# Editing a nanobody against a bacterial ParE-like toxin

The target was a bacterial ParE-like toxin domain-containing protein.

Target sequence: MHLEATQTFIRRYKKLPSDIQDRAKKALELLQSNPGHPSLGHKKMAGQRDIFDLRVSQNYRITYQKIGTTAYLRKIGTHNLLRYP

Starting nanobody, numbered sequentially along the chain: QVQLVQSGGGLVQAGGSLRLSCAASVRSSIIYDMGWYRQAPGKQRELVADIGSGGNTDYADSGKGRFTISRDNAKNTVYLQMNRLKPEDTAVYYCHALGRRGTLEEAWGQGTQVTVSS

The two are predicted to dock like this:
Amino acid sequence: MHLEATQTFIRRYKKLPSDIQDRAKKALELLQSNPGHPSLGHKKMAGQRDIFDLRVSQNYRITYQKIGTTAYLRKIGTHNLLRYP
Amino acid sequence: QVQLVQSGGGLVQAGGSLRLSCAASVRSSIIYDMGWYRQAPGKQRELVADIGSGGNTDYADSGKGRFTISRDNAKNTVYLQMNRLKPEDTAVYYCHALGRRGTLEEAWGQGTQVTVSS
């Protein structure tokens, strides 16, 4: 799976504490190599086509849009981001 | 696909004000975030301000307290009011939007030059 990042994702990622950035890097590496891994908590979001969330930590999520074999990283943040994924 | 059309910009004296506008040309797209980035010669494009569809704002430190972002969701339009402009604010300003459709919906405006003379 290929990853592309939107400017919204990059901006929000850069504002995170360094430990959350590191966890996000590990989660994204796992998404690329083993997208079915249970630790990702990989779920399609209800009411959205092709938008998924994945777990970075207990409190942090990434949202992405899957188009073909590419995951377009949309946002990273606390669970509240799921209101506007 | 989302098209962003910018207006505003131009030459202004230091201490002056400008208002930038950016309209999204879509009927059925959901646009979650809109905002402004700028790029000065020889520098990387940087955030100026961002506003979500729910109204939450994010400002870069360089313009904090001088710049105000606002949004009219009915018109899919974002505005940047820039007050007390400094020569350091001279750059090309780009509108940015993150939306949702069956294809990637990250869009950029054409860019507008803002020049602040001392």

Every structure and binding outcome described here came from computation, not from experiment.

## The binder's CDR2 and CDR3 loops

In round 1, with D58V present, the binder's hold on the target was predicted to loosen. Binder D58, in CDR2, had formed salt bridges with R11 and K15 on a target helix, and the variant could not be placed reliably. Valine carries no charge, so the loss of that pairing was the likely cause. The starting design remained the running best.

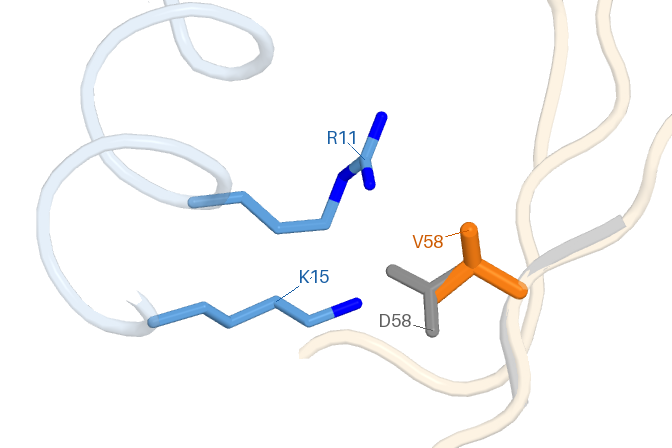
D58V is overlaid on the earlier pose, with the old side chain in gray, the new one in orange, and target R11 and K15 in blue. The close-ups each come from a single predicted structure, whose polar contacts are dashed; some don't hold up in repeat predictions, and the text doesn't count them.

Following E105I in round 2, the binder was predicted to bind more tightly. The glutamate in CDR3 had found no steady partner, whereas isoleucine lay against Q65, I67 and Y72 on the target's strands. A branched hydrocarbon suits aliphatic and aromatic neighbors, and this apparently outweighed binder R100 losing its packing against target Q48 and I51. E105I was carried forward.

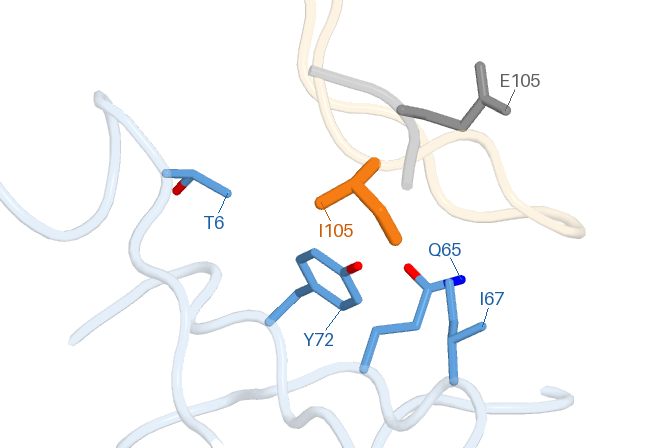
E105I is shown with target T6, Q65, I67 and Y72.

## CDR1 and the middle of CDR3

Round 3's variant, D33S+L98F+R101L, showed a loss in computed affinity and was set aside. Binder D33 had paired with the charges of target R12 and K75, while binder L98 had nestled among target T6, T8, R74 and K75. Binder R101 had only grazed target Q65. The variant had no dependable pose. Removing the acid or crowding the leucine's site could each have hurt, but their effects could not be separated.

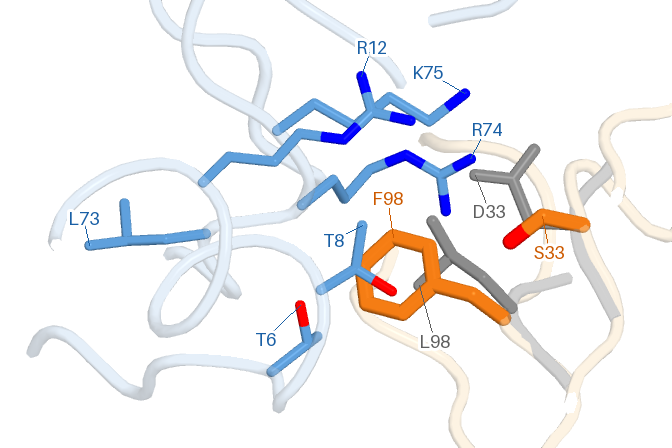
L98F and D33S are overlaid on the earlier pose beside target T6, T8, R12, L73, R74 and K75.

In round 4, the model suggested that Y32D enhanced recognition of the target. The CDR1 tyrosine had hydrogen-bonded to target Q48 and rested against Y84 and P85. Aspartate traded these contacts for salt bridges with target R74 and K75, and binder H96 also settled against target Q7. Matching the charge of this basic patch seemed to be worth more than the aromatic packing. Y32D joined E105I in the running best.

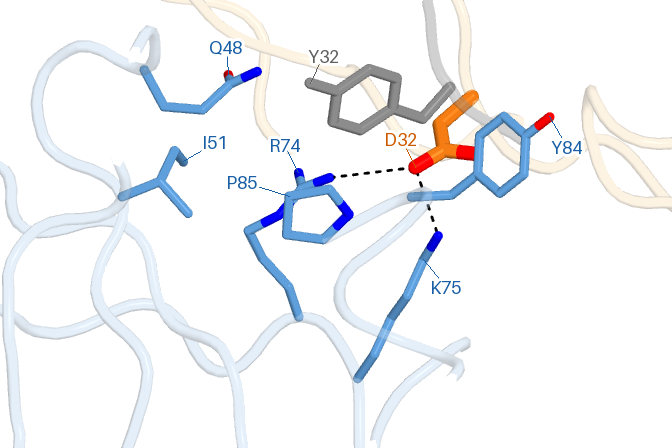
Y32D is shown with target Q48, I51, R74, K75, Y84 and P85.

The binder bearing R100W, in round 5, fell far short of the running best in predicted binding. The CDR3 arginine had only brushed target Q48, I51 and R74. Tryptophan instead lay against target A5, F9, I10 and L73, with the binder in a shifted pose and its H96 parted from target Q7. The large ring may have favored a different hydrophobic patch at the expense of the overall fit. The edit was dropped.

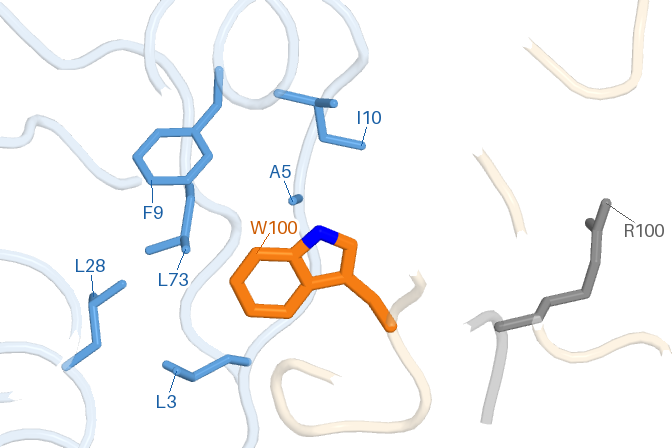
R100W is shown with the old binder laid onto the new pose, near target A5, F9, I10 and L73.

## Contacts with the target's helix and strands

With D50N+D58N+R100G in place in round 6, the binder's modelled hold loosened greatly, and the edits were discarded. Binder D50 had formed a salt bridge with target R11, as binder D58 had with R11 and K15. The asparagines merely skimmed R11, and binder G100 made only faint contacts.

The pose shifted: binder D32 exchanged target K75 for R49, and binder N56 met target Y84, while binder D33 and H96 lost target R12 and Q7, respectively. Asparagine has nearly the shape of aspartate without its charge, so lost attraction was a plausible cause, although the glycine could also have contributed.

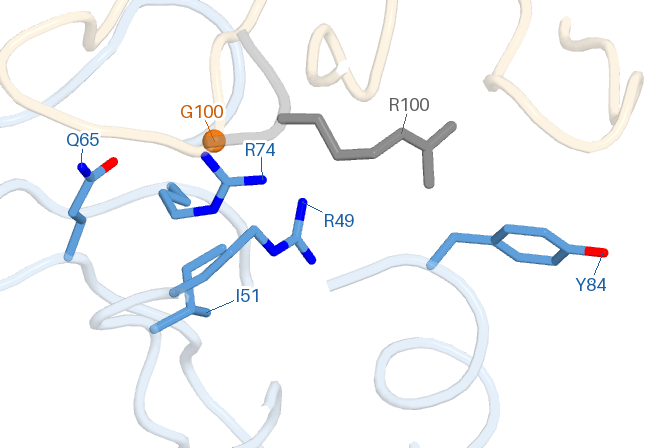
R100G is shown with target R49, I51, Q65, R74 and Y84.

Following I105E in round 7, the binder was expected to bind far less tightly. This reversal removed the isoleucine that had covered target Q65, I67 and Y72, and no convincing pose emerged. Together with round 2, it suggested that this patch preferred a nonpolar side chain to a carboxylate, which is costly to withdraw from water. Binder I105 stayed.

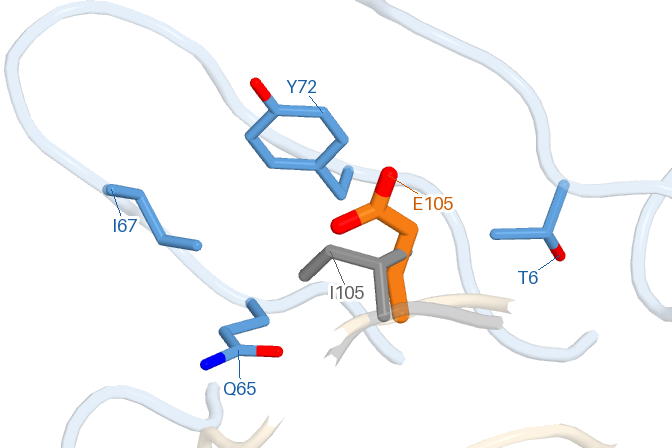
I105E is shown with target T6, Q65, I67 and Y72.

Variant E106D, assessed in round 8, showed a large loss in predicted affinity. Binder E106 had leaned on target T6 and hydrogen-bonded to the backbone of target Q7, while the variant's placement was uncertain. Aspartate keeps the charge but is one methylene shorter, so reach probably mattered here. The glutamate was retained.

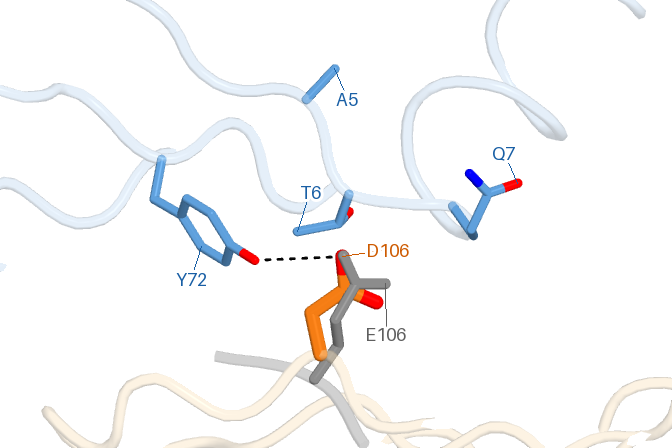
E106D is shown with target A5, T6, Q7 and Y72.

For round 9, the model suggested that D32Y+D58E+I105E severely hindered recognition. Binder Y32 returned to target Y84 and P85, giving up the salt bridges to R74 and K75, and binder E105 scarcely reached target Q65 and R74. Binder H96 and L98 also lost their packing against target Q7 and T6, respectively. Binder E58 still paired with target R11 and K15, so undoing the earlier gains was the likelier cause, though D58E was never tested alone. None of the edits was kept.

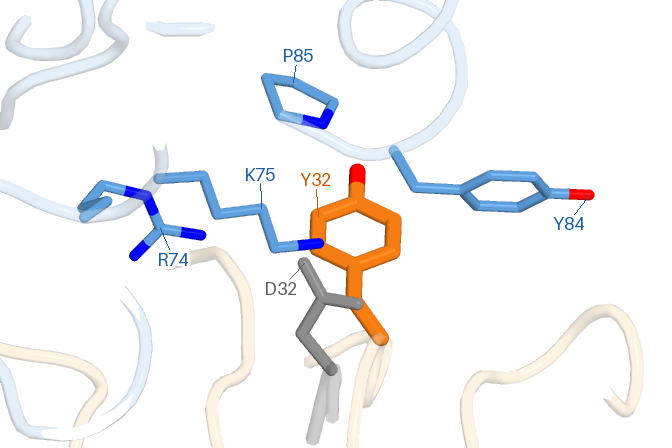
D32Y is shown with target R74, K75, Y84 and P85.

## The rim and center of the interface

In round 10, the binder bearing S53G was predicted to perform about like the running best. The CDR2 serine had made only glancing contact with target Y84, and glycine had no steady partner. There was apparently little to lose at this position, and the running best kept its serine.

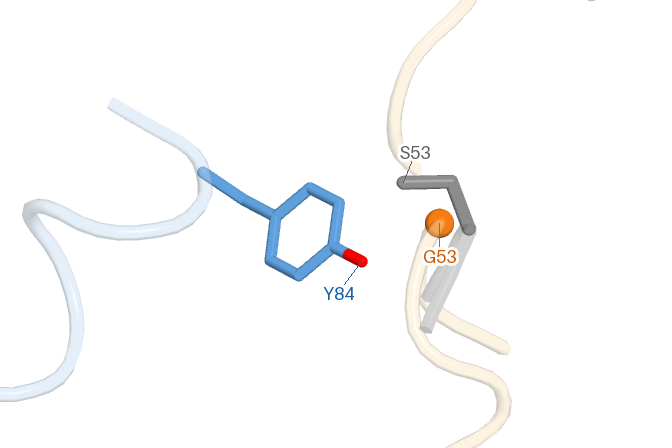
S53G is shown with target Y84.

With R100W+R101D+E106N present in round 11, the computed hold on the target weakened sharply, and no trustworthy pose was found. The binder's arginines had touched the target only lightly, whereas its E106 had engaged target T6 and the Q7 backbone. R100W alone had already fared badly, as had another replacement of E106, so either position could have contributed. The set was rejected.

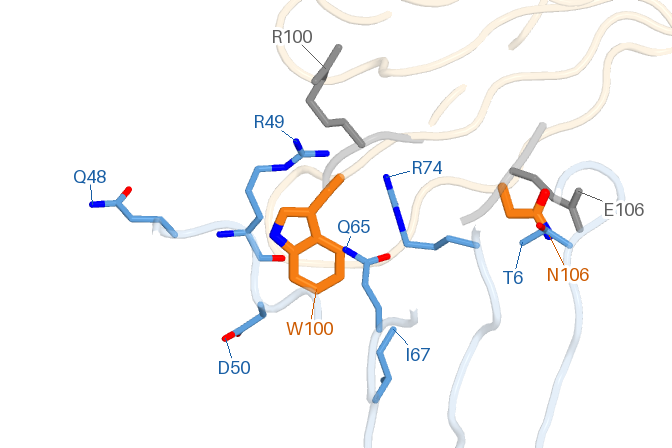
R100W and E106N are shown with target T6, Q48, R49, D50, Q65, I67 and R74.

Following D58S+G99F+R101N in round 12, the binder was predicted to bind much less tightly and could not be positioned with confidence. Serine removed the charge that had paired with target R11 and K15. Phenylalanine added bulk where binder G99 had made a backbone hydrogen bond to target R74, while binder R101 had been marginal, near target G47 and Q65. The lost acid echoed round 1, but no single edit could be blamed. The running best stood.

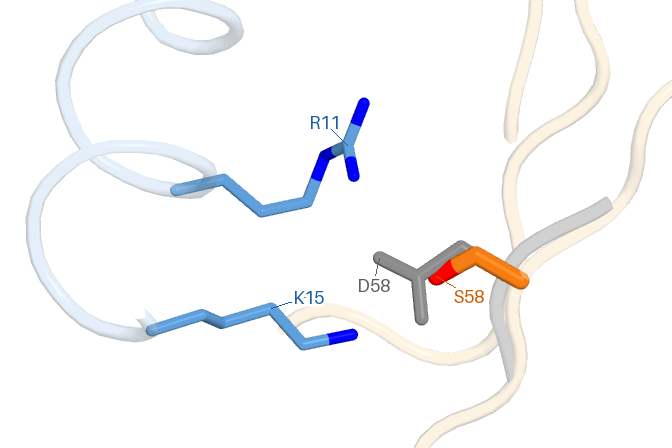
D58S is overlaid on the earlier pose beside target R11 and K15.

Round 13's variant, D50R, showed a steep loss in modelled affinity and was discarded. Binder D50 had both packed against target R11 and formed a salt bridge with it, and the variant yielded no credible pose. Arginine put a longer, positive side chain opposite a positive one, so repulsion and crowding were both plausible.

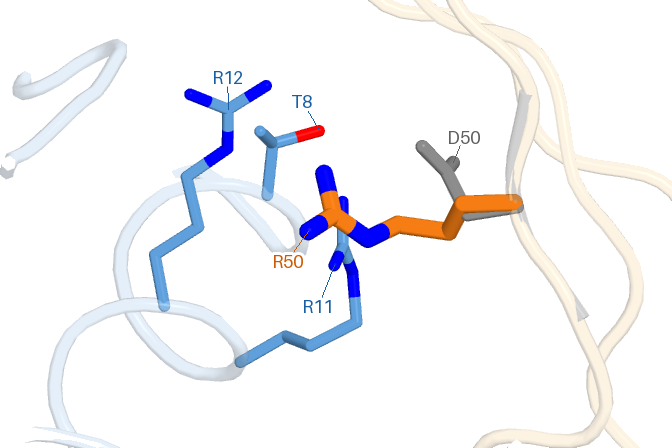
D50R is overlaid on the earlier pose beside target T8, R11 and R12.

## Loop positions around target R74 and Q65

In round 14, the model suggested that G99T left recognition essentially unchanged. Threonine preserved the backbone hydrogen bond to target R74, a contact that need not depend on the side chain. Binder R100 gained a hydrogen bond to target Q48 and packing against Q48 and I51. Meanwhile, binder D32 lost its salt bridge to target K75, and binder Y37 its hydrogen bond to target R11. These changes may have cancelled out, and the edit was not adopted.

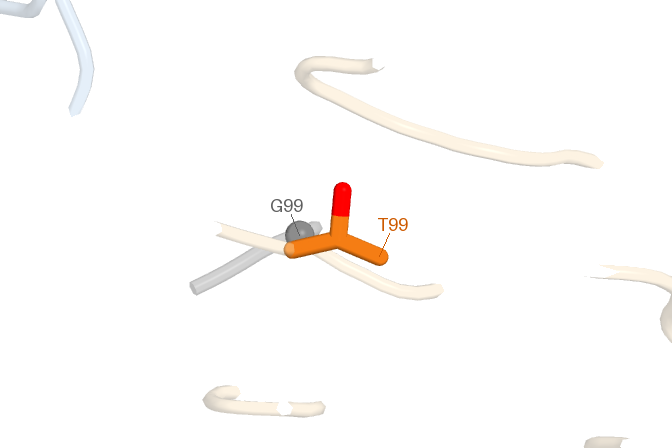
G99T is shown with no target residue close enough to be drawn.

The binder bearing D32Y+I105E+E106D, in round 15, trailed the running best by a wide margin in predicted binding and had no reliable pose. The edits replaced the side chains that had paired with target R74 and K75, covered target Q65, I67 and Y72, and reached target T6 and Q7. The result agreed with the single edits of rounds 4, 7 and 8, and the running best was unchanged.

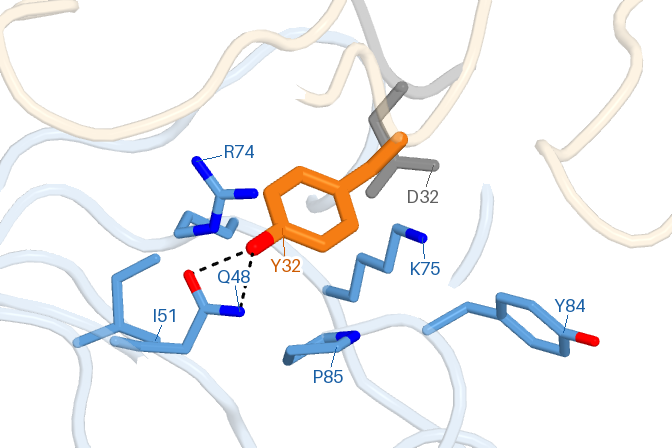
D32Y is shown with target Q48, I51, R74, K75, Y84 and P85.

With N56Q+R100K+R101G in place in round 16, the binder's hold was predicted to tighten. Binder position 56 had no steady contact before or after, and K100 brushed target Q48, I51 and R74 just as arginine had. Binder position 101 went from grazing target G47 and Q65 to grazing I51, Q65 and R74. These contacts did not explain the gain, and no edit could be credited individually. All three were carried forward.

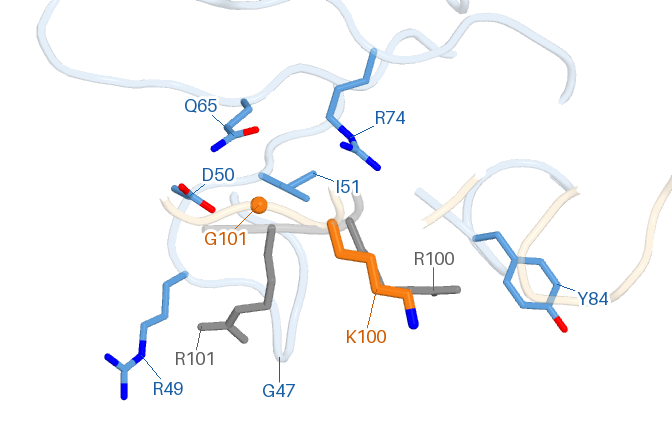
R101G and R100K are shown with target G47, R49, D50, I51, Q65, R74 and Y84.

## The whole interface

The best design overall came from round 16 and carried Y32D+N56Q+R100K+R101G+E105I. Its predicted binding was far better than that of the starting design, and its interface was modelled with moderate confidence.

Final nanobody: QVQLVQSGGGLVQAGGSLRLSCAASVRSSIIDDMGWYRQAPGKQRELVADIGSGGQTDYADSGKGRFTISRDNAKNTVYLQMNRLKPEDTAVYYCHALGKGGTLIEAWGQGTQVTVSS

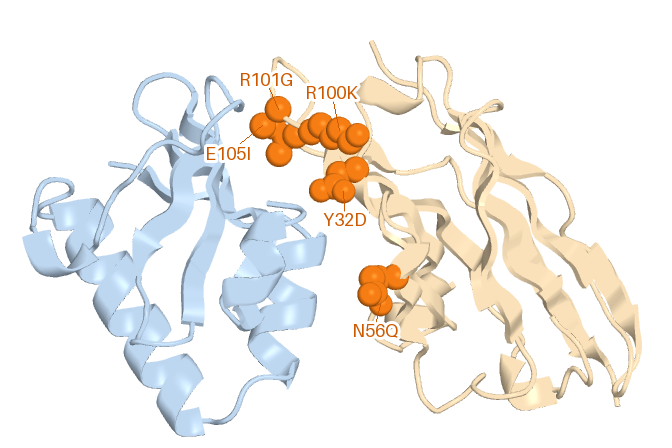
The final complex is shown with the target in pale blue, the binder in pale orange, and side chains that differ from the start as orange spheres.

The predictions favored an acidic binder surface opposite the target's basic residues: D32 against target R74 and K75, D33 against R12 and K75, D50 against R11, and D58 against R11 and K15. In CDR3, they favored a nonpolar I105 over target Q65, I67 and Y72, and the full length of E106 reaching the target's Q7 backbone.

Binder L98 supplied further packing, and G99 and G102 made backbone hydrogen bonds to target R74 and Q65, respectively. Binder Y37, L47, H96 and W108 lay around target Q7 and R11 but were never varied. S53G and G99T were tolerated, while Q56, K100 and G101 were supported only as a set.

The predictions argued against removing the charge at binder position 58, reversing it at 50, shortening E106, returning an acid to 105 or placing tryptophan at 100. Overall, they favored acids placed within reach of the target's arginines and lysines, with hydrophobic packing on the neighboring strands.